# Shaping a Nanobody Interface Against a DUF4911 Protein

The target is a DUF4911 domain-containing protein from an unclassified Erysipelothrix, possibly a single domain of it: MILVSSPLKRDFIVELIDGYEIDGFTFKHEKSEGMKLFFSTNKPEELDKAIRHVKDRIKGSDLGRTLFFQVVAA

The starting binder is a nanobody (VHH): QVQLQESGGGLEQPGGSLRLSCATSGVLSSLNLVGWYRQAPGKQRELVATFTSAGFTDYADFVEGRFTISRDNAKNTVYLQMNGLRPEDTAVYYCHAVKFDPRTLELVEYWGQGTQVTVSS

This is the structural model for those sequences.
């Protein structure tokens, strides 16, 4: 499980990550709890790479490059 | 642990101005995000303005250029300059901060007690 914590723009982050595909990884939004957004991946055994893909996806967006957020394993 | 204390609220006429202040108990520049939220009776708390330690700012659409967030790091204080006040700006305004805790790897939120802003009709 991948945990994205963001004080702001959580709907934007969900839209950006849910259903995203890269290098054979896919991601699904599972739930939200306050600032916390939980995503699953099809490759849980490569969780470190999955986390990097999520970080890169957010930081690569125009809005996301201005956000403070964290991405960690849950 | 961060303590936040707001001041500067009060009663104002439409078109008037107020300056809200938020004193922080620690080093302001060490906070990852600071800002202001508001809550009117019967409504959800909503973002007004924030900025990050990197200097990016964000304003809610309803601000329409009327409010300005700023900070004075030497005084560990965040400000909200509110101009062109309208009756719909009537709410309790809360100072808000977020800090990353490297021990728990979690974001921790801090809230002030709030200051009332009332704009007469």
């Amino acid at each position: 499980m991948i945990l994205v914590s963001s004080p702001l723009k959580r709907d934007f982050i969900v839209e950006l990550i849910d259903g995203y595909e890269i290098d054979g990884f896919t991601f699904k939004h599972e739930k939200s709890e306050g600032m916390k957004l939980f995503f699953s991946t099809n490759k849980p055994e490569e969780l470190d790479k999955a986390i990097r893909h999520v970080k890169d996806r957010i930081k690569g967006s125009d809005l996301g490059r201005t956000l403070f957020f964290q991405v960690v394993a849950a | 642990q961060v303590q936040l204390q707001e001041s500067g609220g009060g009663l104002e006429q439409p078109g008037g101005s107020l300056r809200l202040s938020c004193a922080t108990s620690g080093v302001l520049s060490s906070l990852n995000l600071v800002g202001w939220y508001r809550q009117a009776p019967g409504k959800q708390r909503e973002l007004v303005a924030t900025f990050t330690s990197a200097g990016f700012t964000d304003y809610a659409d309803f601000v329409e250029g009327r409010f300005t967030i700023s900070r004075d790091n030497a005084k560990n204080t965040v400000y909200l300059q509110m101009n062109g006040l309208r009756p719909e700006d009537t709410a309790v305004y809360y100072c808000h901060a977020v800090k990353f805790d490297p021990r728990t790897l979690e974001l921790v939120e801090y809230w002030g007690q709030g200051t009332q802003v009332t704009v007469s009709s």

The target site includes a strand and loop running from S5 to K9, the pair M35 and K36, and a stretch that passes from helical R65 and T66 through loop residues L67 and F68 to strand residues Q70 and V72. Numbering is sequential along each chain and follows no antibody scheme.

All structures and outcomes here are computed, and none is measured. Each mutant is made from, and compared with, the best design so far, called the incumbent. The first incumbent is the starting nanobody, which cannot be placed on the target with confidence.

## The CDR1 and CDR3 loops

The first mutant combines N32L and L33Y in CDR1 with F100A and L105Y in CDR3, and it scores about level with the incumbent. It does adopt a defined pose. Binder L32 rests on target F68, while Y33 lies against target P7, L8 and F68 and hydrogen-bonds to the F68 backbone. The backbone of binder Y105 bonds to target Q70, and A100 has no stable partner. These plausible contacts bring no net gain, so the replacements are dropped.

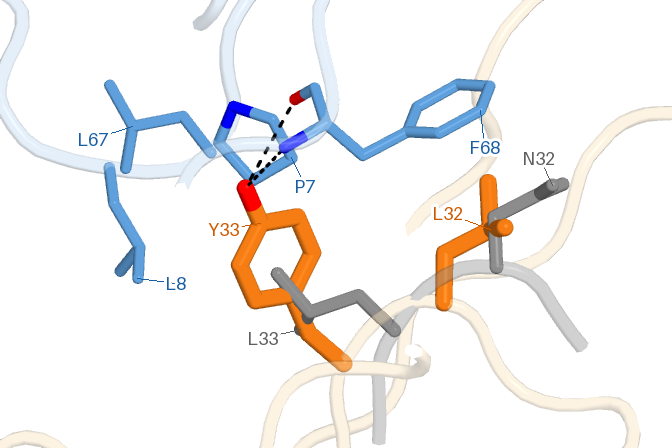
Binder replacements L33Y and N32L near target P7, L8, L67 and F68, with old side chains gray, new ones orange and target residues blue. Only one of the repeated predictions is pictured each time, with dashes for its possible hydrogen bonds; the text goes by what most predictions agree on, which may be fewer bonds.

F100N, alone in CDR3, leaves predicted binding essentially unchanged. The small amide that replaces the ring only grazes target Q70, and the starting design stays.

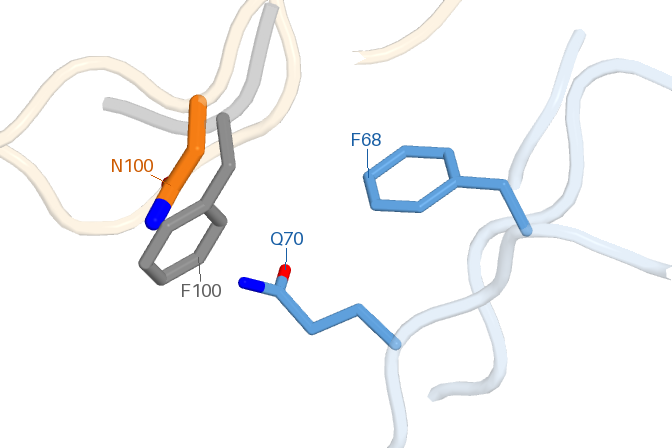
F100N with target F68 and Q70.

A mutant carrying N32H, F100Y, E106R and E109I is predicted to bind more weakly. Neither it nor the incumbent has a reliable pose, so contacts cannot explain the loss. CDR3 becomes more positive, but that effect is not isolated.

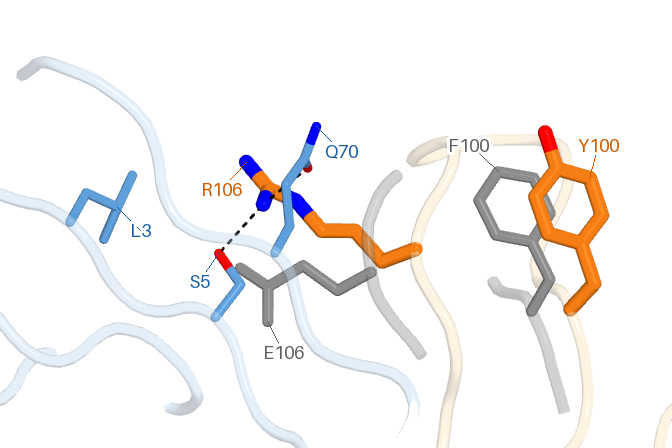
E106R and F100Y with target L3, S5 and Q70, the old binder laid onto the new pose.

L107R is inferior by the score. It puts a long, charged side chain at a hydrophobic CDR3 position, but the placement remains too uncertain to reveal a cause.

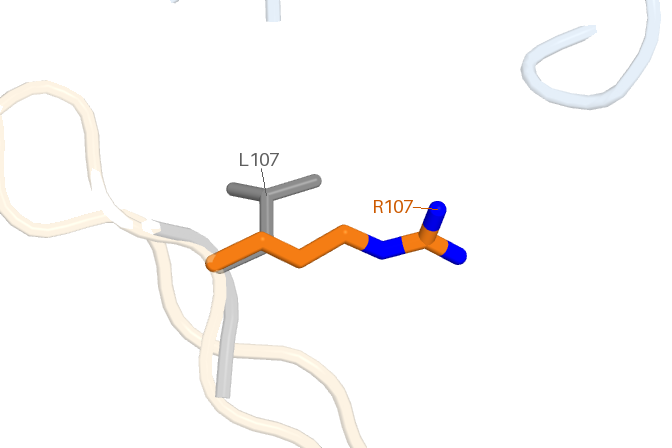
L107R, the old binder laid onto the new pose, with no target residue near enough to draw.

With L107I, the score hardly moves. The isoleucine is modelled among target S5, M35, F68 and Q70, where the methionine and phenylalanine offer nonpolar surface. That setting may explain why isoleucine is tolerated better than arginine. The incumbent keeps its leucine.

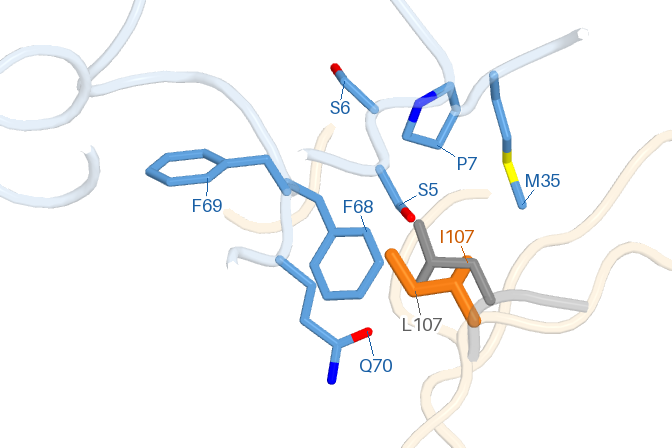
L107I with target S5, S6, P7, M35, F68, F69 and Q70.

## CDR2 and the patch around target M35

The CDR2 mutant S53N is predicted to bind more tightly and becomes the incumbent. The complex now has a defined pose, yet N53 makes no lasting contact with the target, so its contacts do not explain the gain. An indirect effect on loop shape is one possibility.

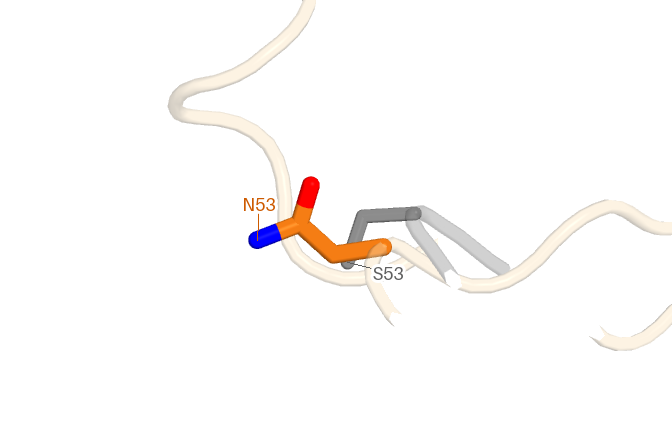
S53N, with no target residue near enough to draw.

Combining N32S, T50N, T52E and L107S gives a mutant that is far inferior by the score. In the incumbent, binder N32 meets target F68, T50 meets target L8, and T52 brushes target T66 and F68. Binder L107 nestles among target S5, S6, P7, M35 and F68. The mutant has no dependable pose. Loss of nonpolar packing is a likely contributor, though no single replacement can be blamed.

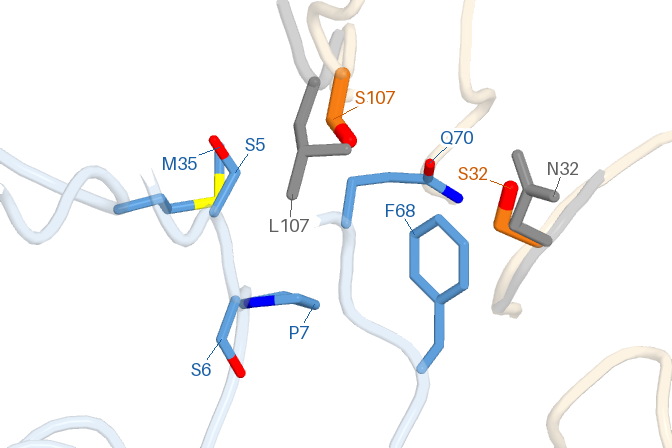
L107S and N32S with target S5, S6, P7, M35, F68 and Q70, the mutant laid onto the earlier design's pose.

L107A by itself is predicted to bind far more weakly, and the pose again becomes uncertain. Alanine is nonpolar, but its methyl group probably cannot span target P7, M35 and F68 as leucine does. Together with the isoleucine and arginine mutants, this suggests that position 107 needs both bulk and hydrophobic character.

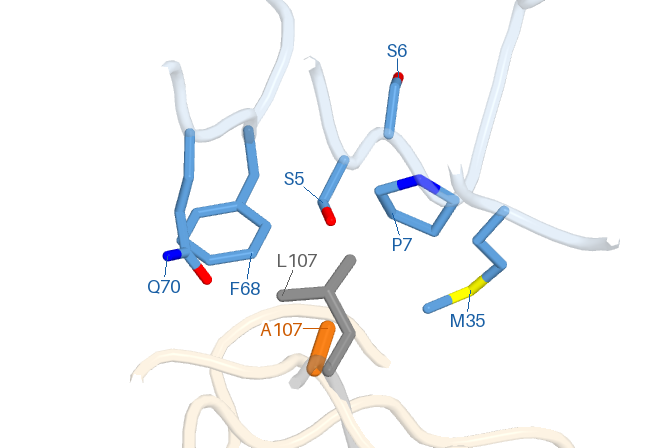
L107A with target S5, S6, P7, M35, F68 and Q70.

## The target surface from R65 to Q70

F56Y in CDR2 makes no appreciable difference to the score and is not retained. Either ring lies against target T66, so the added hydroxyl appears to be tolerated without contributing much.

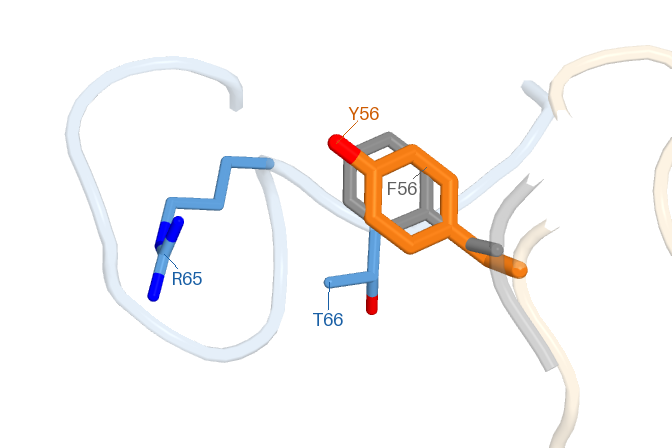
F56Y with target R65 and T66.

Weaker binding is predicted for F100M. The binder's phenylalanine sits against target Q70, whereas methionine only skims it. A flat, rigid ring probably covers the glutamine better than a flexible chain does.

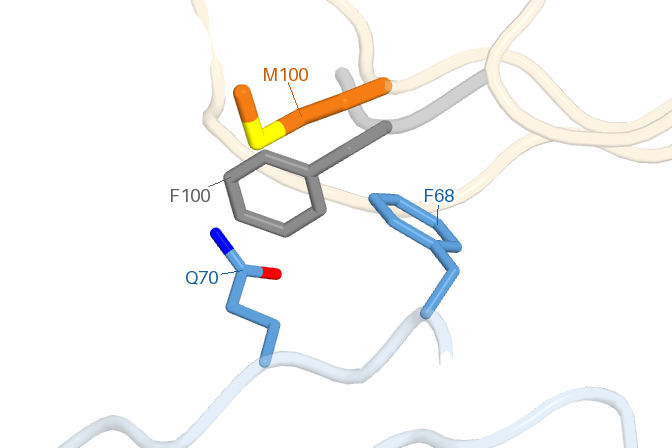
F100M with target F68 and Q70.

The F56E mutant is far inferior by the score. The ring that lay on target T66 is gone, and no reliable pose remains. Although target R65 is nearby, the chance of a charge pair apparently cannot substitute for aromatic packing.

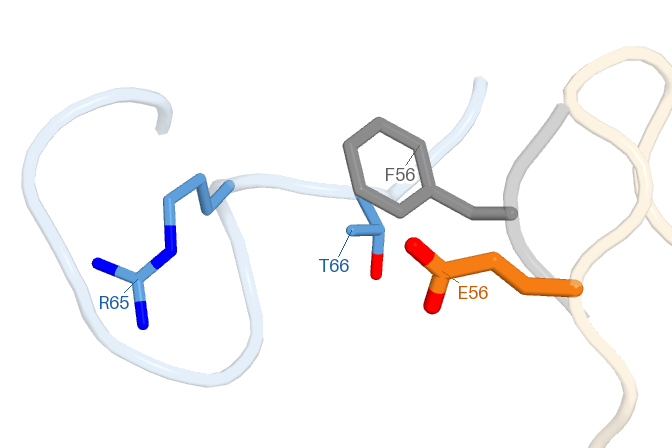
F56E with target R65 and T66.

N32V in CDR1 is predicted to bind more weakly. The asparagine rests on target F68, while the valine mutant cannot be placed with confidence. A hydrophobic neighbor does not always call for a hydrophobic replacement: valine branches close to the backbone and may disturb the loop's shape.

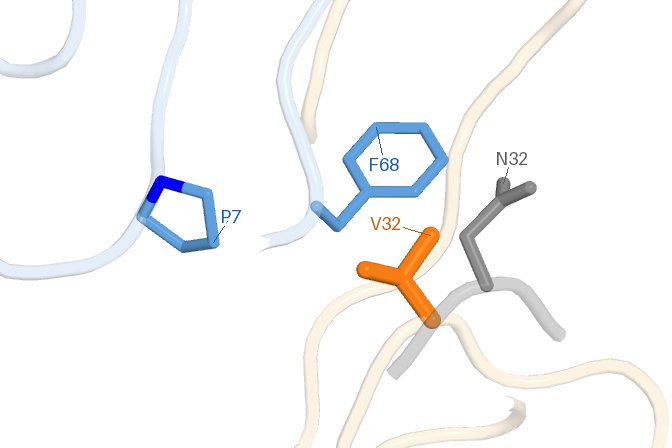
N32V with target P7 and F68.

The mutant with N32D, T52N, F56Y and D58L is superior by the score, and all four replacements join S53N in the incumbent. Binder D32 keeps the contact with target F68. Where T52 only brushed the surface, N52 lies against target T66 and hydrogen-bonds to the backbone of R65, T66 and L67. An amide suits exposed backbone because it can both donate and accept hydrogen bonds.

Binder Y56 now reaches target R65 as well as T66, and D58L trades a salt bridge with target K9 for packing against that lysine, whose side chain is largely hydrocarbon. Binder L33, V98 and F100 also gain contact with target F68. The new hydrogen bonds are an attractive explanation, but the credit belongs to the group, since only F56Y has been tried alone, with a neutral result.

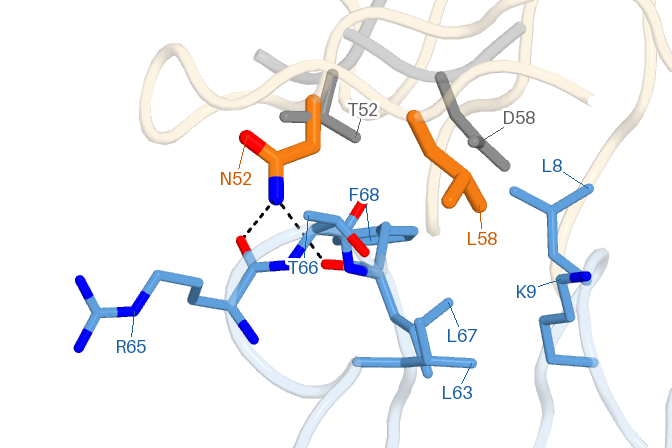
T52N and D58L with target L8, K9, L63 and R65 through F68.

## Around target F68 and K36

D32V, F100R, L105I and E109N together are predicted to bind far more weakly. In the incumbent, binder D32 and F100 both touch target F68, and F100 also covers Q70. Binder L105 grazes target V72, and E109 lies on target M35. The mutant's placement is uncertain. The loss agrees with the earlier results for valine at 32 and methionine at 100, but it cannot be divided among the replacements.

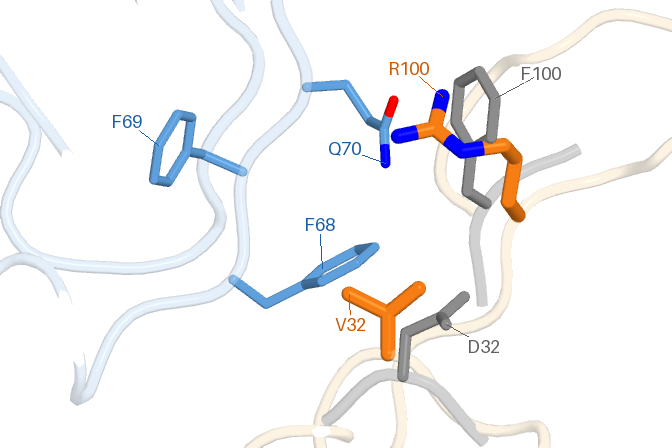
F100R and D32V with target F68, F69 and Q70, the mutant laid onto the earlier design's pose.

By the score, L33V in CDR1 is inferior. Leucine spans target P7, L8 and F68, but the shorter valine reaches only F68. Binder T50, L58 and V98 also lose their respective contacts with target L8, K9 and F68. Leucine's reach therefore seems to help seat the neighboring residues.

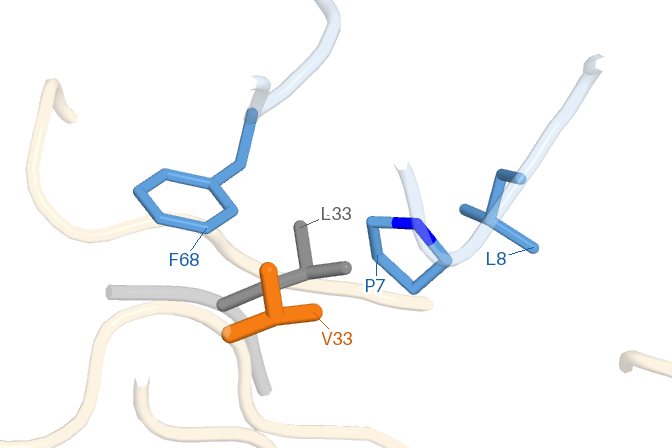
L33V with target P7, L8 and F68.

A mutant bearing D32N, L33F, E106D and E109G is far inferior by the score and has no trustworthy pose. The replaced residues had contacted target P7, L8, F68 and M35, and binder E106 had formed a salt bridge with target K36. Phenylalanine may crowd position 33, aspartate may fall short of the lysine, and glycine offers no side chain to M35. These possibilities cannot be separated here.

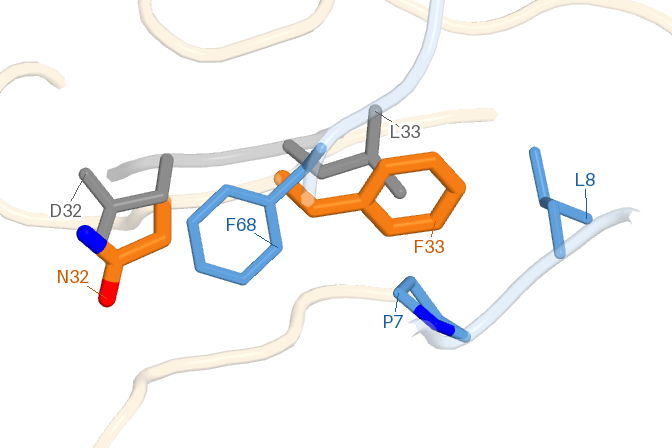
L33F and D32N with target P7, L8 and F68.

For E106K in CDR3, much weaker binding is predicted. The salt bridge to target K36 disappears, the new lysine finds no stable partner, and binder T50 loses target L8. The likely cause is that repulsion between like charges replaces an attraction. The earlier loss in the mutant containing E106R fits this reading.

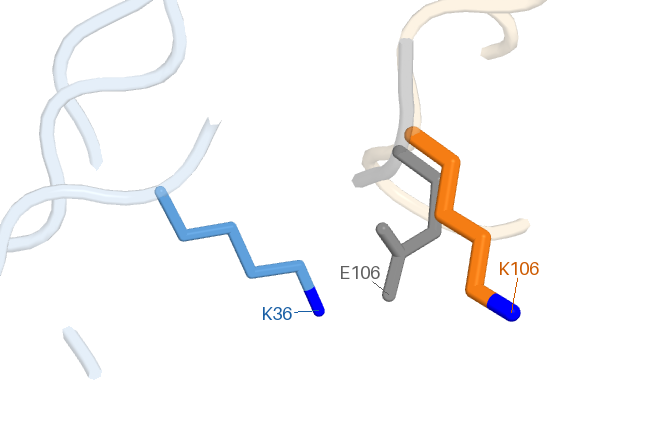
E106K with target K36.

F100W in CDR3 is predicted to bind far more tightly and becomes the incumbent. Tryptophan lies against target F68 and Q70, just as phenylalanine does, while binder V98 loses its contact with F68. The list of partners thus does not explain the gain. The larger ring system may cover the same surface more fully, which would fit the lighter contact made by methionine and asparagine.

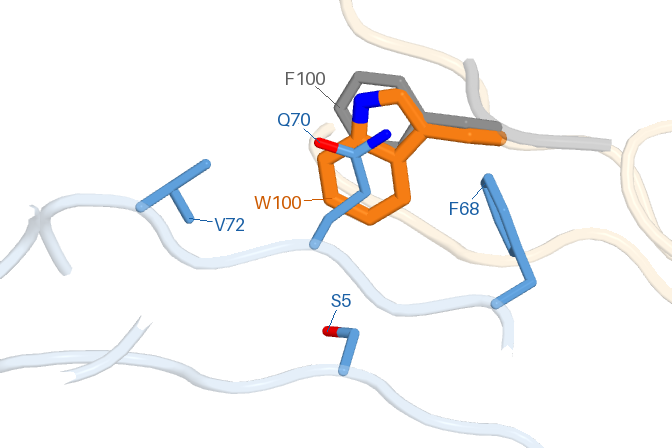
F100W with target S5, F68, Q70 and V72.

## The whole interface

The best design carries N32D, T52N, S53N, F56Y, D58L and F100W. It is far superior to the start by the score, and its interface is predicted with confidence.

Its sequence is: QVQLQESGGGLEQPGGSLRLSCATSGVLSSLDLVGWYRQAPGKQRELVATFNNAGYTLYADFVEGRFTISRDNAKNTVYLQMNGLRPEDTAVYYCHAVKWDPRTLELVEYWGQGTQVTVSS

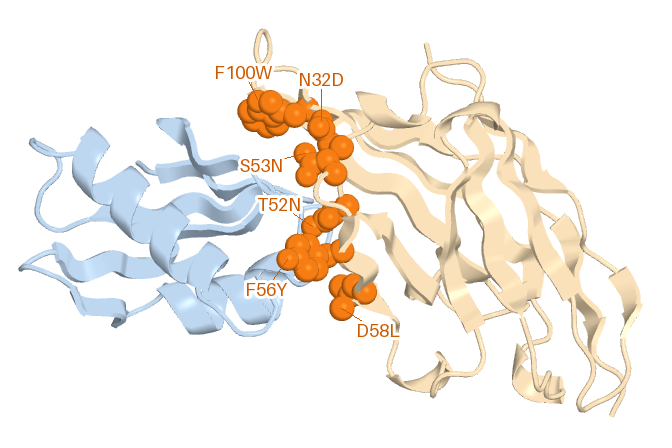
The final complex, with the target pale blue, the binder pale orange and side chains that differ from the start as orange spheres.

The predictions favor a binder that encloses the nonpolar patch formed by target P7, L8, M35 and F68. This calls for leucine at binder position 33, a bulky aliphatic residue at 107 and a large aromatic ring at 100, with tryptophan the best of those tried. Binder L47 in the framework and T50 add packing on target L8, while V98 meets target P7 and E109 meets target M35.

Around that core, they favor glutamate at 106 facing target K36, an aromatic ring at 56 over target T66, and aspartate or asparagine at 32 beside target F68. Asparagine at 52, bonded to the target backbone, and leucine at 58, against target K9, are supported as part of a group. Asparagine at 53 helps without a steady contact.

The same predictions argue against shortening the leucines at 33 and 107, placing a charge at 56 or 107, reversing the charge at 106, and using valine at 32 or methionine at 100.